Q: What is the target here, and what does its site look like? These are the two sequences I have, both numbered straight along the chain.
Target: MNEAGVQEPIEYGQAVHQLARLIPAGAVLSYGDVAELLGSGGPRQVGKAMALAPGGTPWWRVLRANGSIADPLMPVALEHWNEEKLALPEKKVDMNKFRWNPTPAAWDEIDILRSSLGNPKMSEMDDEL
Starting binder, a nanobody: QVQLQESGGGLVQAGGSLRLSCAASGGFLPGMYMAWFRQAPGKAREFAAGIVVLTGYTDYEDSVKGRFTISRDNAKNTMYLQMNSLKPEDTAVYYCAALALYFDDISHAADDYDYWGKGTQVTVSS

Predicted starting complex, target first:
Amino acid sequence: MNEAGVQEPIEYGQAVHQLARLIPAGAVLSYGDVAELLGSGGPRQVGKAMALAPGGTPWWRVLRANGSIADPLMPVALEHWNEEKLALPEKKVDMNKFRWNPTPAAWDEIDILRSSLGNPKMSEMDDEL
Amino acid sequence: QVQLQESGGGLVQAGGSLRLSCAASGGFLPGMYMAWFRQAPGKAREFAAGIVVLTGYTDYEDSVKGRFTISRDNAKNTMYLQMNSLKPEDTAVYYCAALALYFDDISHAADDYDYWGKGTQVTVSS
């Protein structure tokens, strides 16, 4: 981000990865939540980007809307979910209970990502008064 | 963006061996399912072998089981197909392909794959 608040353009996948890294341990987003927070794309595009994520990216924190993940990834995801106290007996995450509620600082970072993609900031879109 | 590049194709006599490589730019671990497809002249692309990058779990089409071995080297972002006991019917263009698993489950249908290499020719002579 430059001094005028204008972010250099970045690729969609990079924005997905950067947003995923903001999600703290014990919180999750759906693929659709990520697209909504970034202001463009959809859950399938987010999923494809997550498959390209560098090592260290917390891919187990970005899930289907029902709290599941693709079956081949489930055994490793369960280990992480257990460590973060997210797992349910049905081998999924309760999205309503654990969906990430960003802090004000995190919202600022999300707005930077939105701007870098050419999307309006969330603060500007949610200001109806 | 993922770019896939195959190498190792060529001409080999029946009963021989070849090893194909697929290098992947950009690093697509761990959520990728990597696959080899092959296309004989006049036929559709058909799944031959696949591997879940995260776990190393492998799948093989029945006609290649016991003769082909898929593997990967995650440090080099490279997938391999070791082809032994080659037969003339293995003659085809071999394509490296990748499927993102996080949203989608494993598929062996070519139309479900988003990333493709340009292909490498394997010719098995009698």

A: The target is the DNA-binding domain of a methylated-DNA-protein-cysteine S-methyltransferase-like protein from Micrococcaceae. Everything said here about structure or binding comes from computation, not from measurement. The site is a greasy patch with a charged rim. Target residues Tyr31, Met50, Ala51, Leu52, Trp59 and Leu73 offer nonpolar surface, while Arg44, Lys48 and Arg64 bring positive charge. The starting binder meets it mostly with its third loop (CDR3), helped by the first two. Each design alters the incumbent, meaning the best design so far, and replaces it only if predicted to bind better.

Q: True or false: with isoleucine in place of Leu54 and glutamate in place of Tyr102, the binder no longer binds the target as well as the incumbent. Leu54, in CDR2, packs against the target's Trp59, Leu73 and Val76. Tyr102, in CDR3, lies against Tyr31, Met50, Ala51, Trp59 and Leu73, and its backbone hydrogen-bonds to Tyr31.

A: True, it is predicted to bind less well, so both original residues stay. The model settles on no reliable position for either new side chain. A charged glutamate probably suits such a nonpolar surface badly, but the two substitutions are not separated.

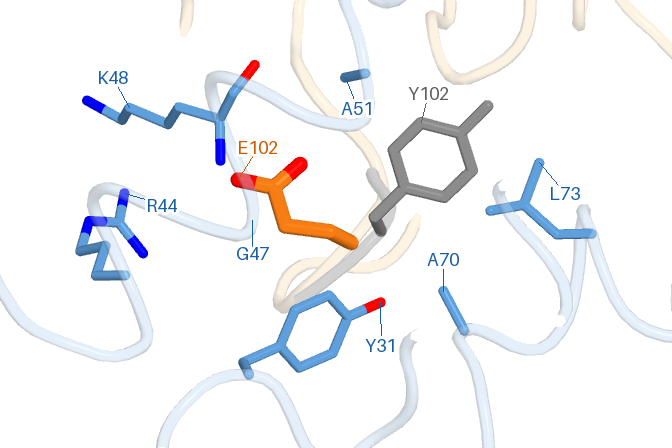
Glutamate in place of the binder's Tyr102, with the old side chain gray, the new one orange, and target residues including Tyr31, Ala51 and Leu73 blue. Each close-up shows one of several predicted models, with close polar atoms joined by dashes; the discussion ignores those that don't recur across predictions.

Q: I'm planning to introduce methionine in place of Tyr102, that same central CDR3 residue. What happens to binding?

A: Predicted binding increases by a large margin, and Met102 joins the incumbent. Methionine keeps every contact the tyrosine made, including the backbone hydrogen bond to the target's Tyr31, and adds packing on Gly47. A likely reason is that a nonpolar, flexible side chain suits this greasy surface better than a rigid ring with a polar hydroxyl.

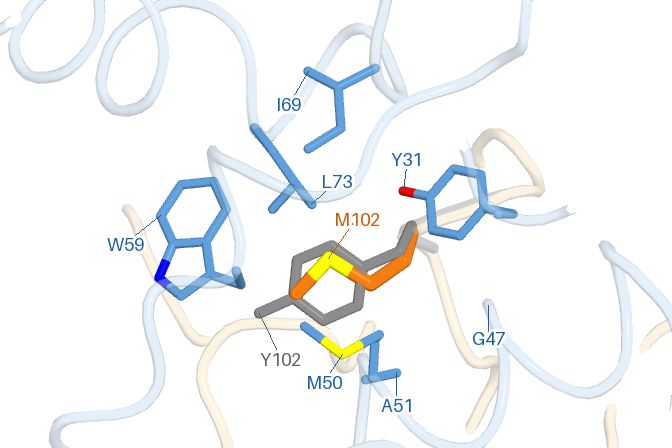
Methionine in place of the binder's Tyr102, beside the target's Tyr31, Gly47, Met50, Ala51, Trp59, Ile69 and Leu73.

Q: My supervisor asked me to check this one: is the version with tryptophan in place of Met102 a better binder than the incumbent? Met102 now touches the target's Tyr31, Gly47, Met50, Ala51, Trp59 and Leu73.

A: No, it is predicted to be a much poorer binder, and Met102 stays. Tryptophan keeps all of those contacts, yet the neighbouring Phe103 loses its backbone hydrogen bond to the target's Arg64. The larger aromatic side chain may be too bulky here and disturb its neighbour.

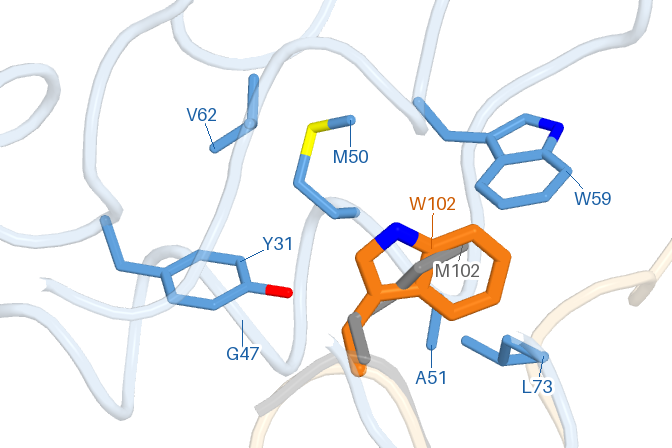
Tryptophan in place of the binder's Met102, beside target residues including Tyr31, Met50, Trp59 and Val62.

Q: True or false: with glutamate in place of Asp105, the binder no longer binds as well as the incumbent. Asp105, in CDR3, forms a salt bridge with the target's Arg64, packs on Ala70 and hydrogen-bonds to the backbone of Asp71, despite sitting near that residue's like charge.

A: False; it is predicted to bind about as well, so the incumbent keeps Asp105. Glutamate holds all those contacts and also packs on Asp71. Both acids carry the negative charge that Arg64 calls for, which probably explains the tie.

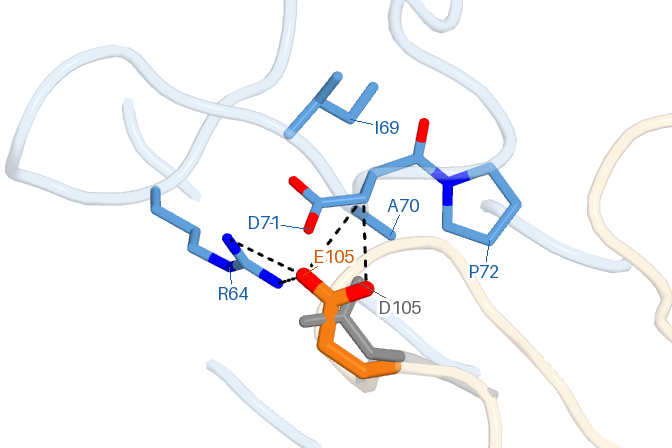
Glutamate in place of the binder's Asp105, beside the target's Arg64, Ile69, Ala70, Asp71 and Pro72.

Q: I'm planning to introduce proline in place of Ala100, near the start of CDR3, where the alanine rests on the target's Lys48. What happens to binding?

A: Predicted binding stays put, and Ala100 is retained. Proline rests on Lys48 just as alanine does. Both are small and nonpolar, so the contact is probably much the same.

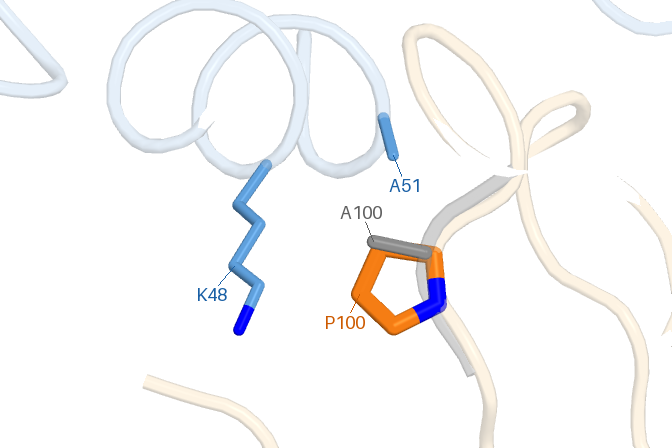
Proline in place of the binder's Ala100, beside the target's Lys48 and Ala51.

Q: Is the version with methionine in place of Leu29 a better binder than the incumbent? Leu29 is in CDR1 and packs on the target's Leu52.

A: No, the two are predicted to be on par, and Leu29 stays. Methionine still covers Leu52 and reaches Ala53 and Pro54 as well. The extra contacts bring no predicted gain, and the model does not show why.

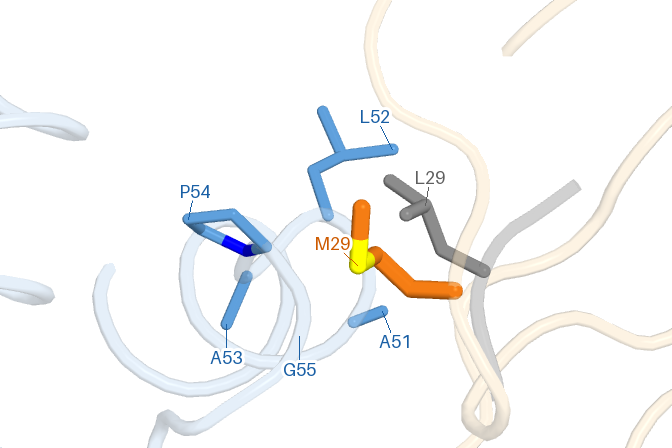
Methionine in place of the binder's Leu29, beside the target's Ala51, Leu52, Ala53, Pro54 and Gly55.

Q: True or false: with serine in place of both Gly31 and Ala100, the binder no longer binds as well as the incumbent. Gly31, in CDR1, only grazes the target's Ala51; Ala100 rests on Lys48.

A: True, it is predicted to bind far less well, and neither serine is kept. Ser31 still makes only slight contact, now with Ala51 and Leu73. Ser100 trades its packing on Lys48 for a hydrogen bond to the backbone of Gly47, and Met102 loses its packing on Leu73. Polar serines may fit this nonpolar area poorly, but which one does the harm is unresolved.

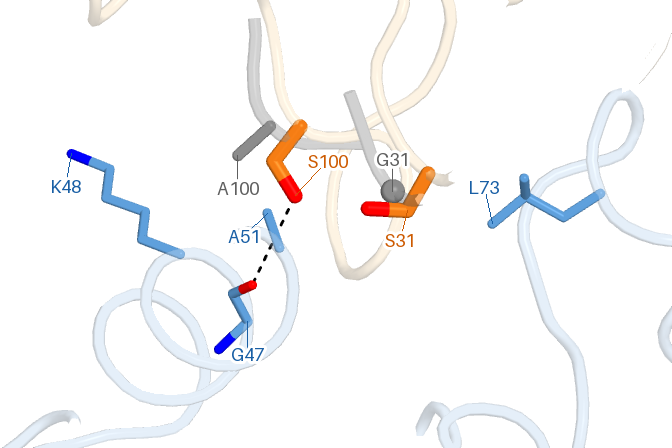
Serine in place of the binder's Gly31 and Ala100, beside the target's Gly47, Lys48, Ala51 and Leu73.

Q: I'm planning to introduce valine in place of Ile106, a CDR3 residue that packs on the target's Pro72. What happens to binding?

A: Predicted binding stays put, so Ile106 remains. Valine, slightly smaller but equally nonpolar, still packs on Pro72, and that seems to be all this position contributes.

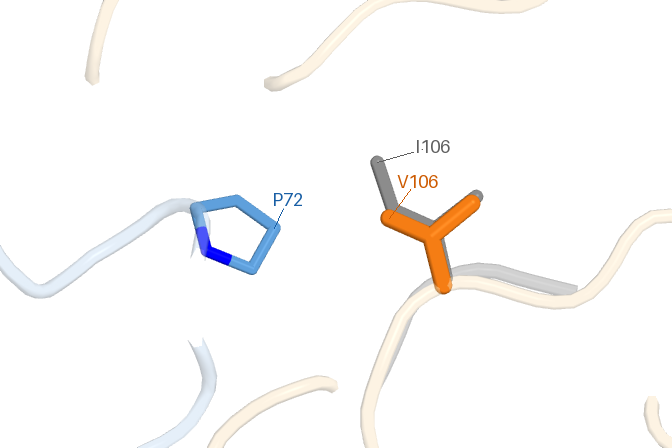
Valine in place of the binder's Ile106, beside the target's Pro72.

Q: Is the version with isoleucine in place of Met102 and tyrosine in place of Phe103 a better binder than the incumbent? Met102 holds its central place, while Phe103 packs on the target's Tyr31, Pro43 and Arg44 and makes a backbone hydrogen bond to Arg64.

A: No, it is predicted to be a much poorer binder, and both old residues stay. Tyr103 reproduces the phenylalanine's contacts. Ile102 keeps packing only on Gly47, and its backbone bonds to Arg64 instead of Tyr31; Asp105 also loses its packing on Ala70. The shorter, branched isoleucine probably fills the central position poorly, though the pair was not split.

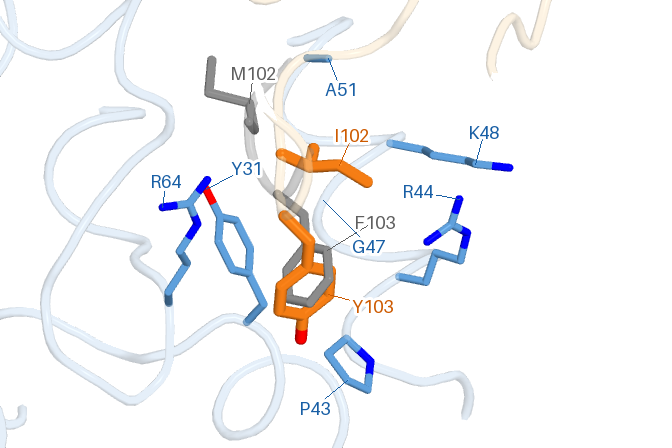
Isoleucine in place of the binder's Met102 and tyrosine in place of Phe103, beside target residues including Tyr31, Pro43, Arg44 and Arg64.

Q: True or false: with lysine in place of Gly31 and proline in place of Asp104, the binder no longer binds as well as the incumbent. Gly31 just grazes the target's Ala51, and Asp104, in CDR3, forms a salt bridge with Arg44.

A: True, it is predicted to bind less well, and both substitutions are dropped. Lys31 packs on Ala51, Trp59 and Leu73, and Met102 gains Ile69. Pro104, however, only brushes Arg64 and Ala70. Proline has no charge to pair with Arg44, a plausible cost, though lysine's share is unknown.

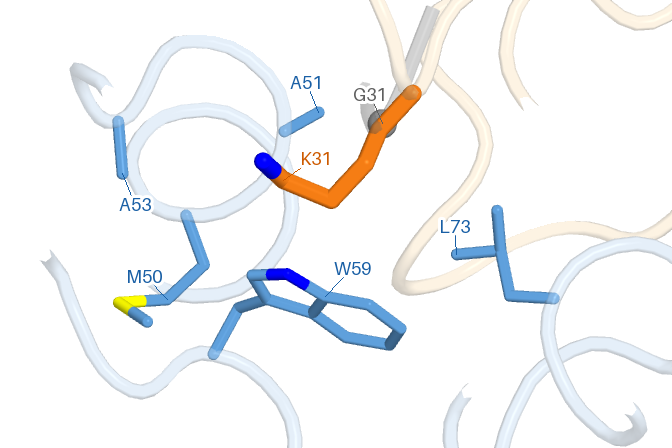
Lysine in place of the binder's Gly31, beside the target's Met50, Ala51, Ala53, Trp59 and Leu73.

Q: I'm planning to introduce tyrosine in place of Leu29 and leucine in place of Phe103. Leu29 packs on the target's Leu52; Phe103 covers Tyr31, Pro43 and Arg44. What happens to binding?

A: Predicted binding decreases, so Leu29 and Phe103 stay. Tyr29 packs on Leu52 and Ala53. Leu103 keeps the backbone hydrogen bond to Arg64 but swaps Pro43 for Gly47. Losing the aromatic ring at 103 may matter, but the blame cannot be assigned to one substitution.

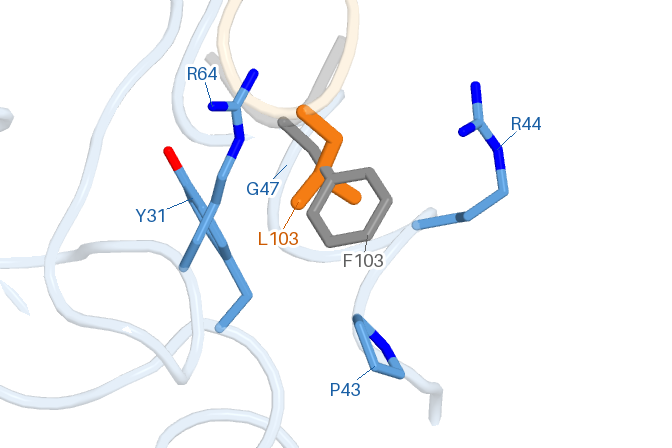
Leucine in place of the binder's Phe103, beside the target's Tyr31, Pro43, Arg44, Gly47 and Arg64.

Q: Is the version with methionine in place of Leu29 and alanine in place of Pro30 a better binder than the incumbent? Leu29 packs on the target's Leu52, while its CDR1 neighbour Pro30 lightly touches Ala53, Trp59 and Leu73.

A: Yes, it is predicted to be the better binder, and Met29 and Ala30 both enter the incumbent. Met29 packs on Leu52, Ala30 makes only light contacts, and Gly31 gains a backbone-to-backbone hydrogen bond with Ala51. Since Met29 alone was level, the gain probably depends on Ala30, alone or in combination. Replacing a rigid proline may let the loop settle better.

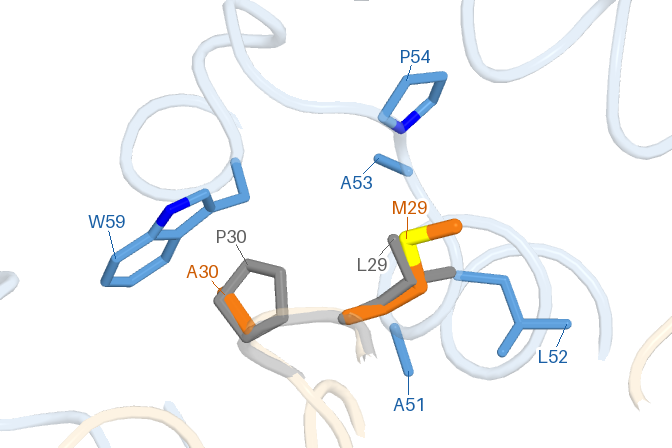
Methionine in place of the binder's Leu29 and alanine in place of Pro30, beside the target's Ala51, Leu52, Ala53, Pro54 and Trp59.

Q: True or false: with tryptophan in place of Leu101 and isoleucine in place of Phe103, the binder no longer binds as well as the incumbent. Leu101, in CDR3, packs on the target's Pro72 and Leu73; Phe103 packs on Tyr31, Pro43 and Arg44.

A: True, it is predicted to bind far less well, and both original residues stay. Neither new side chain has a dependable modelled position. Changing the size of two adjacent contact residues may upset the loop, but their effects are not separated.

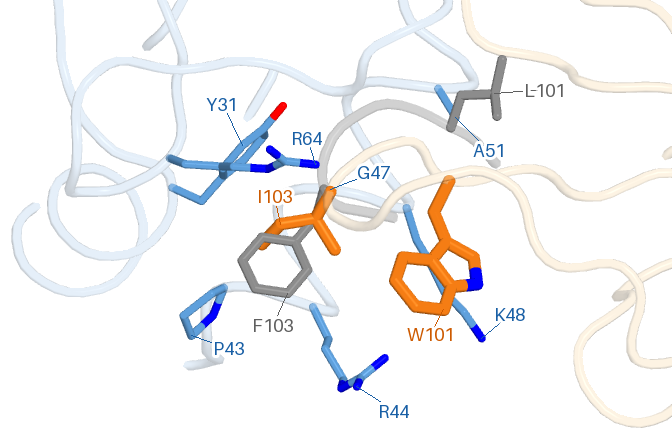
Tryptophan in place of the binder's Leu101 and isoleucine in place of Phe103, beside target residues including Tyr31, Arg44 and Arg64.

Q: I'm planning to introduce glutamate in place of Tyr115, late in CDR3, where the tyrosine barely reaches the target's Leu52. What happens to binding?

A: Predicted binding stays put, and Tyr115 is retained. Glu115 has no lasting contact with the target. So little was touching before that there was probably little to lose.

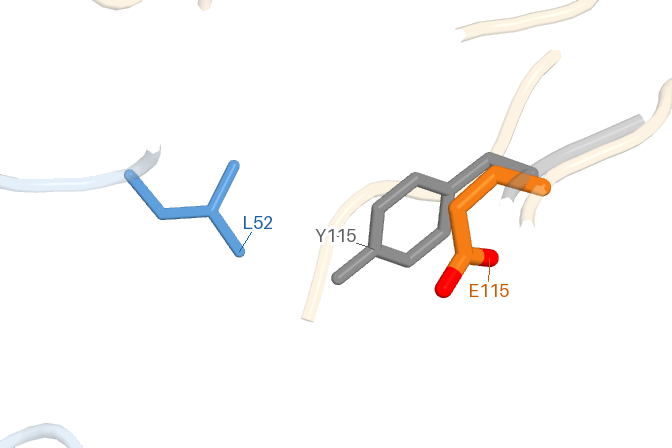
Glutamate in place of the binder's Tyr115, beside the target's Leu52.

Q: Is the version with leucine in place of Gly31 a better binder than the incumbent? Gly31 now holds that backbone hydrogen bond with the target's Ala51.

A: Yes, it is predicted to be the better binder, and Leu31 is carried forward. The hydrogen bond goes, but Leu31 packs on Ala51, Trp59 and Leu73. Met32 also gains Ala51, Met102 gains Ile69, and Asp104 adds a salt bridge with Lys48. Glycine has no side chain, so leucine probably helps by covering nonpolar surface.

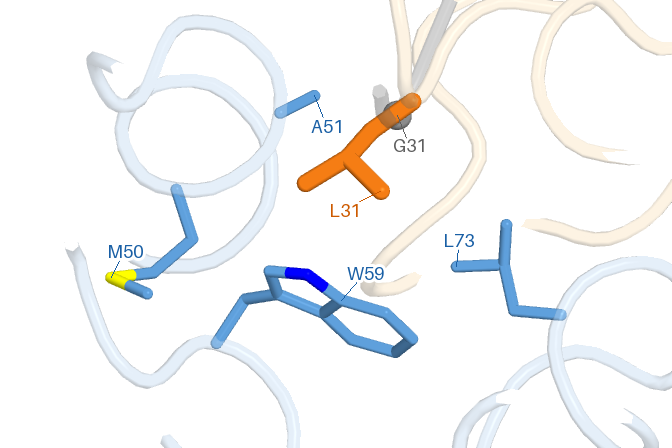
Leucine in place of the binder's Gly31, beside the target's Met50, Ala51, Trp59 and Leu73.

Q: True or false: with valine in place of Leu31 and histidine in place of Thr55, the binder no longer binds as well as the incumbent. Leu31 packs as just described; Thr55, in CDR2, lightly touches the target's Pro72 and Val76.

A: True, it is predicted to bind far less well, and Leu31 and Thr55 stay. Val31 touches the same three residues, and His55 hydrogen-bonds to the backbone of Pro72. Met102, though, loses its packing on Ile69 and Leu73. Valine's smaller size may leave the patch less well filled, but histidine could equally be responsible.

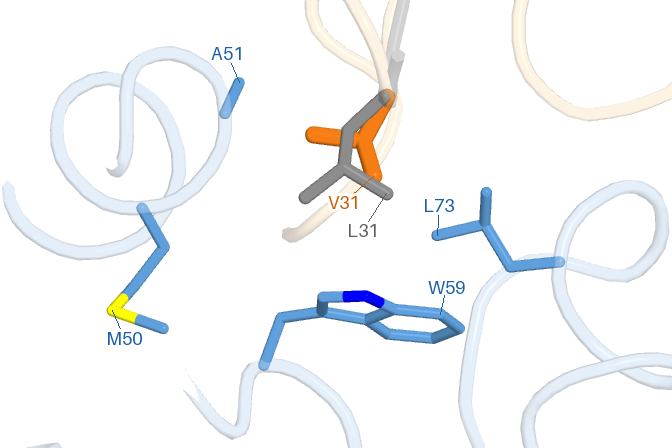
Valine in place of the binder's Leu31, beside the target's Met50, Ala51, Trp59 and Leu73.

Q: I'm planning to introduce isoleucine in place of Phe28 and phenylalanine in place of Met102. Phe28, in CDR1, packs on the target's Ala53 and Pro54; Met102 is the central CDR3 contact. What happens to binding?

A: Predicted binding decreases sharply, so Phe28 and Met102 stay. Ile28 loses steady contact with the target. Phe102 keeps its backbone hydrogen bond to Tyr31 and gains Val62, but gives up Leu73. Met32 also loses Ala51, and Asp114 its packing on Lys48. A rigid ring may again suit position 102 poorly, though the loss at 28 could contribute.

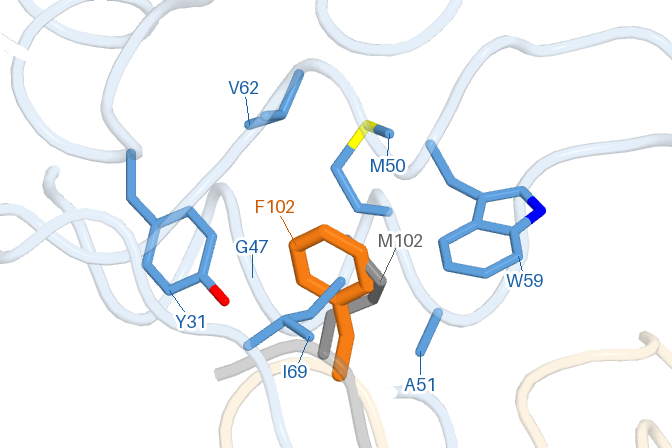
Phenylalanine in place of the binder's Met102, beside target residues including Tyr31, Met50, Trp59, Val62 and Ile69.

Q: Is the version with aspartate in place of Ile106 a better binder than the incumbent? Ile106 still packs on the target's Pro72.

A: No, they are predicted to be on par, and Ile106 stays. Asp106 also packs on Pro72, and Phe103 gains Gly47. That even a charged residue is tolerated suggests this contact carries little weight.

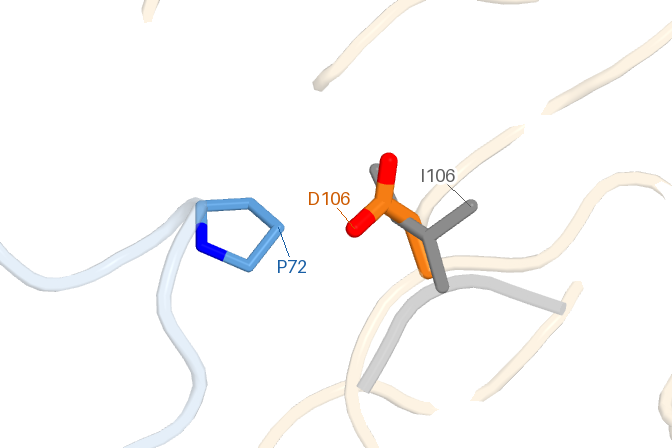
Aspartate in place of the binder's Ile106, beside the target's Pro72.

Q: Which design is the best overall?

A: It is the incumbent that carries Met29, Ala30, Leu31 and Met102, predicted to bind far better than the starting binder.
Final binder: QVQLQESGGGLVQAGGSLRLSCAASGGFMALMYMAWFRQAPGKAREFAAGIVVLTGYTDYEDSVKGRFTISRDNAKNTMYLQMNSLKPEDTAVYYCAALALMFDDISHAADDYDYWGKGTQVTVSS

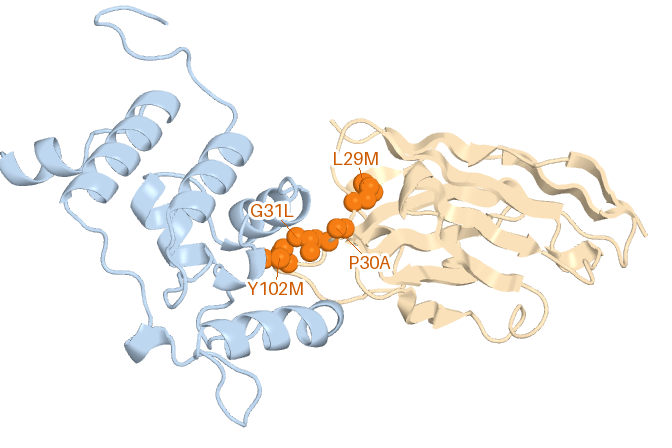
The whole final complex, with the target pale blue, the binder pale orange, and the side chains that differ from the start shown as orange spheres.

Q: So what does this target want from a binder?

A: The predictions favor a nonpolar centre flanked by acids. Position 102 matters most clearly: it wants methionine, long, flexible and nonpolar. Tyrosine and tryptophan are each predicted to be much weaker there, and glutamate, isoleucine and phenylalanine appear only in pairs that lose. Position 31 favors leucine over glycine; serine, lysine and valine also did worse, but always with a partner. Met29 helps only alongside Ala30.

At 103, phenylalanine is the cautious choice, since tyrosine, leucine and isoleucine all sit in losing pairs. The leucines at 54 and 101 likewise deserve keeping, with the same doubt.

Around the edge, acids at 104, 105 and 114 face the target's Arg44, Lys48 and Arg64. Either acid serves at 105, while losing the charge at 104 coincides with a weaker prediction. Positions 106 and 115 tolerate change, and 100 accepts proline. What to avoid is bulky aromatics or charge at 102, and giving up the acids that meet the basic rim.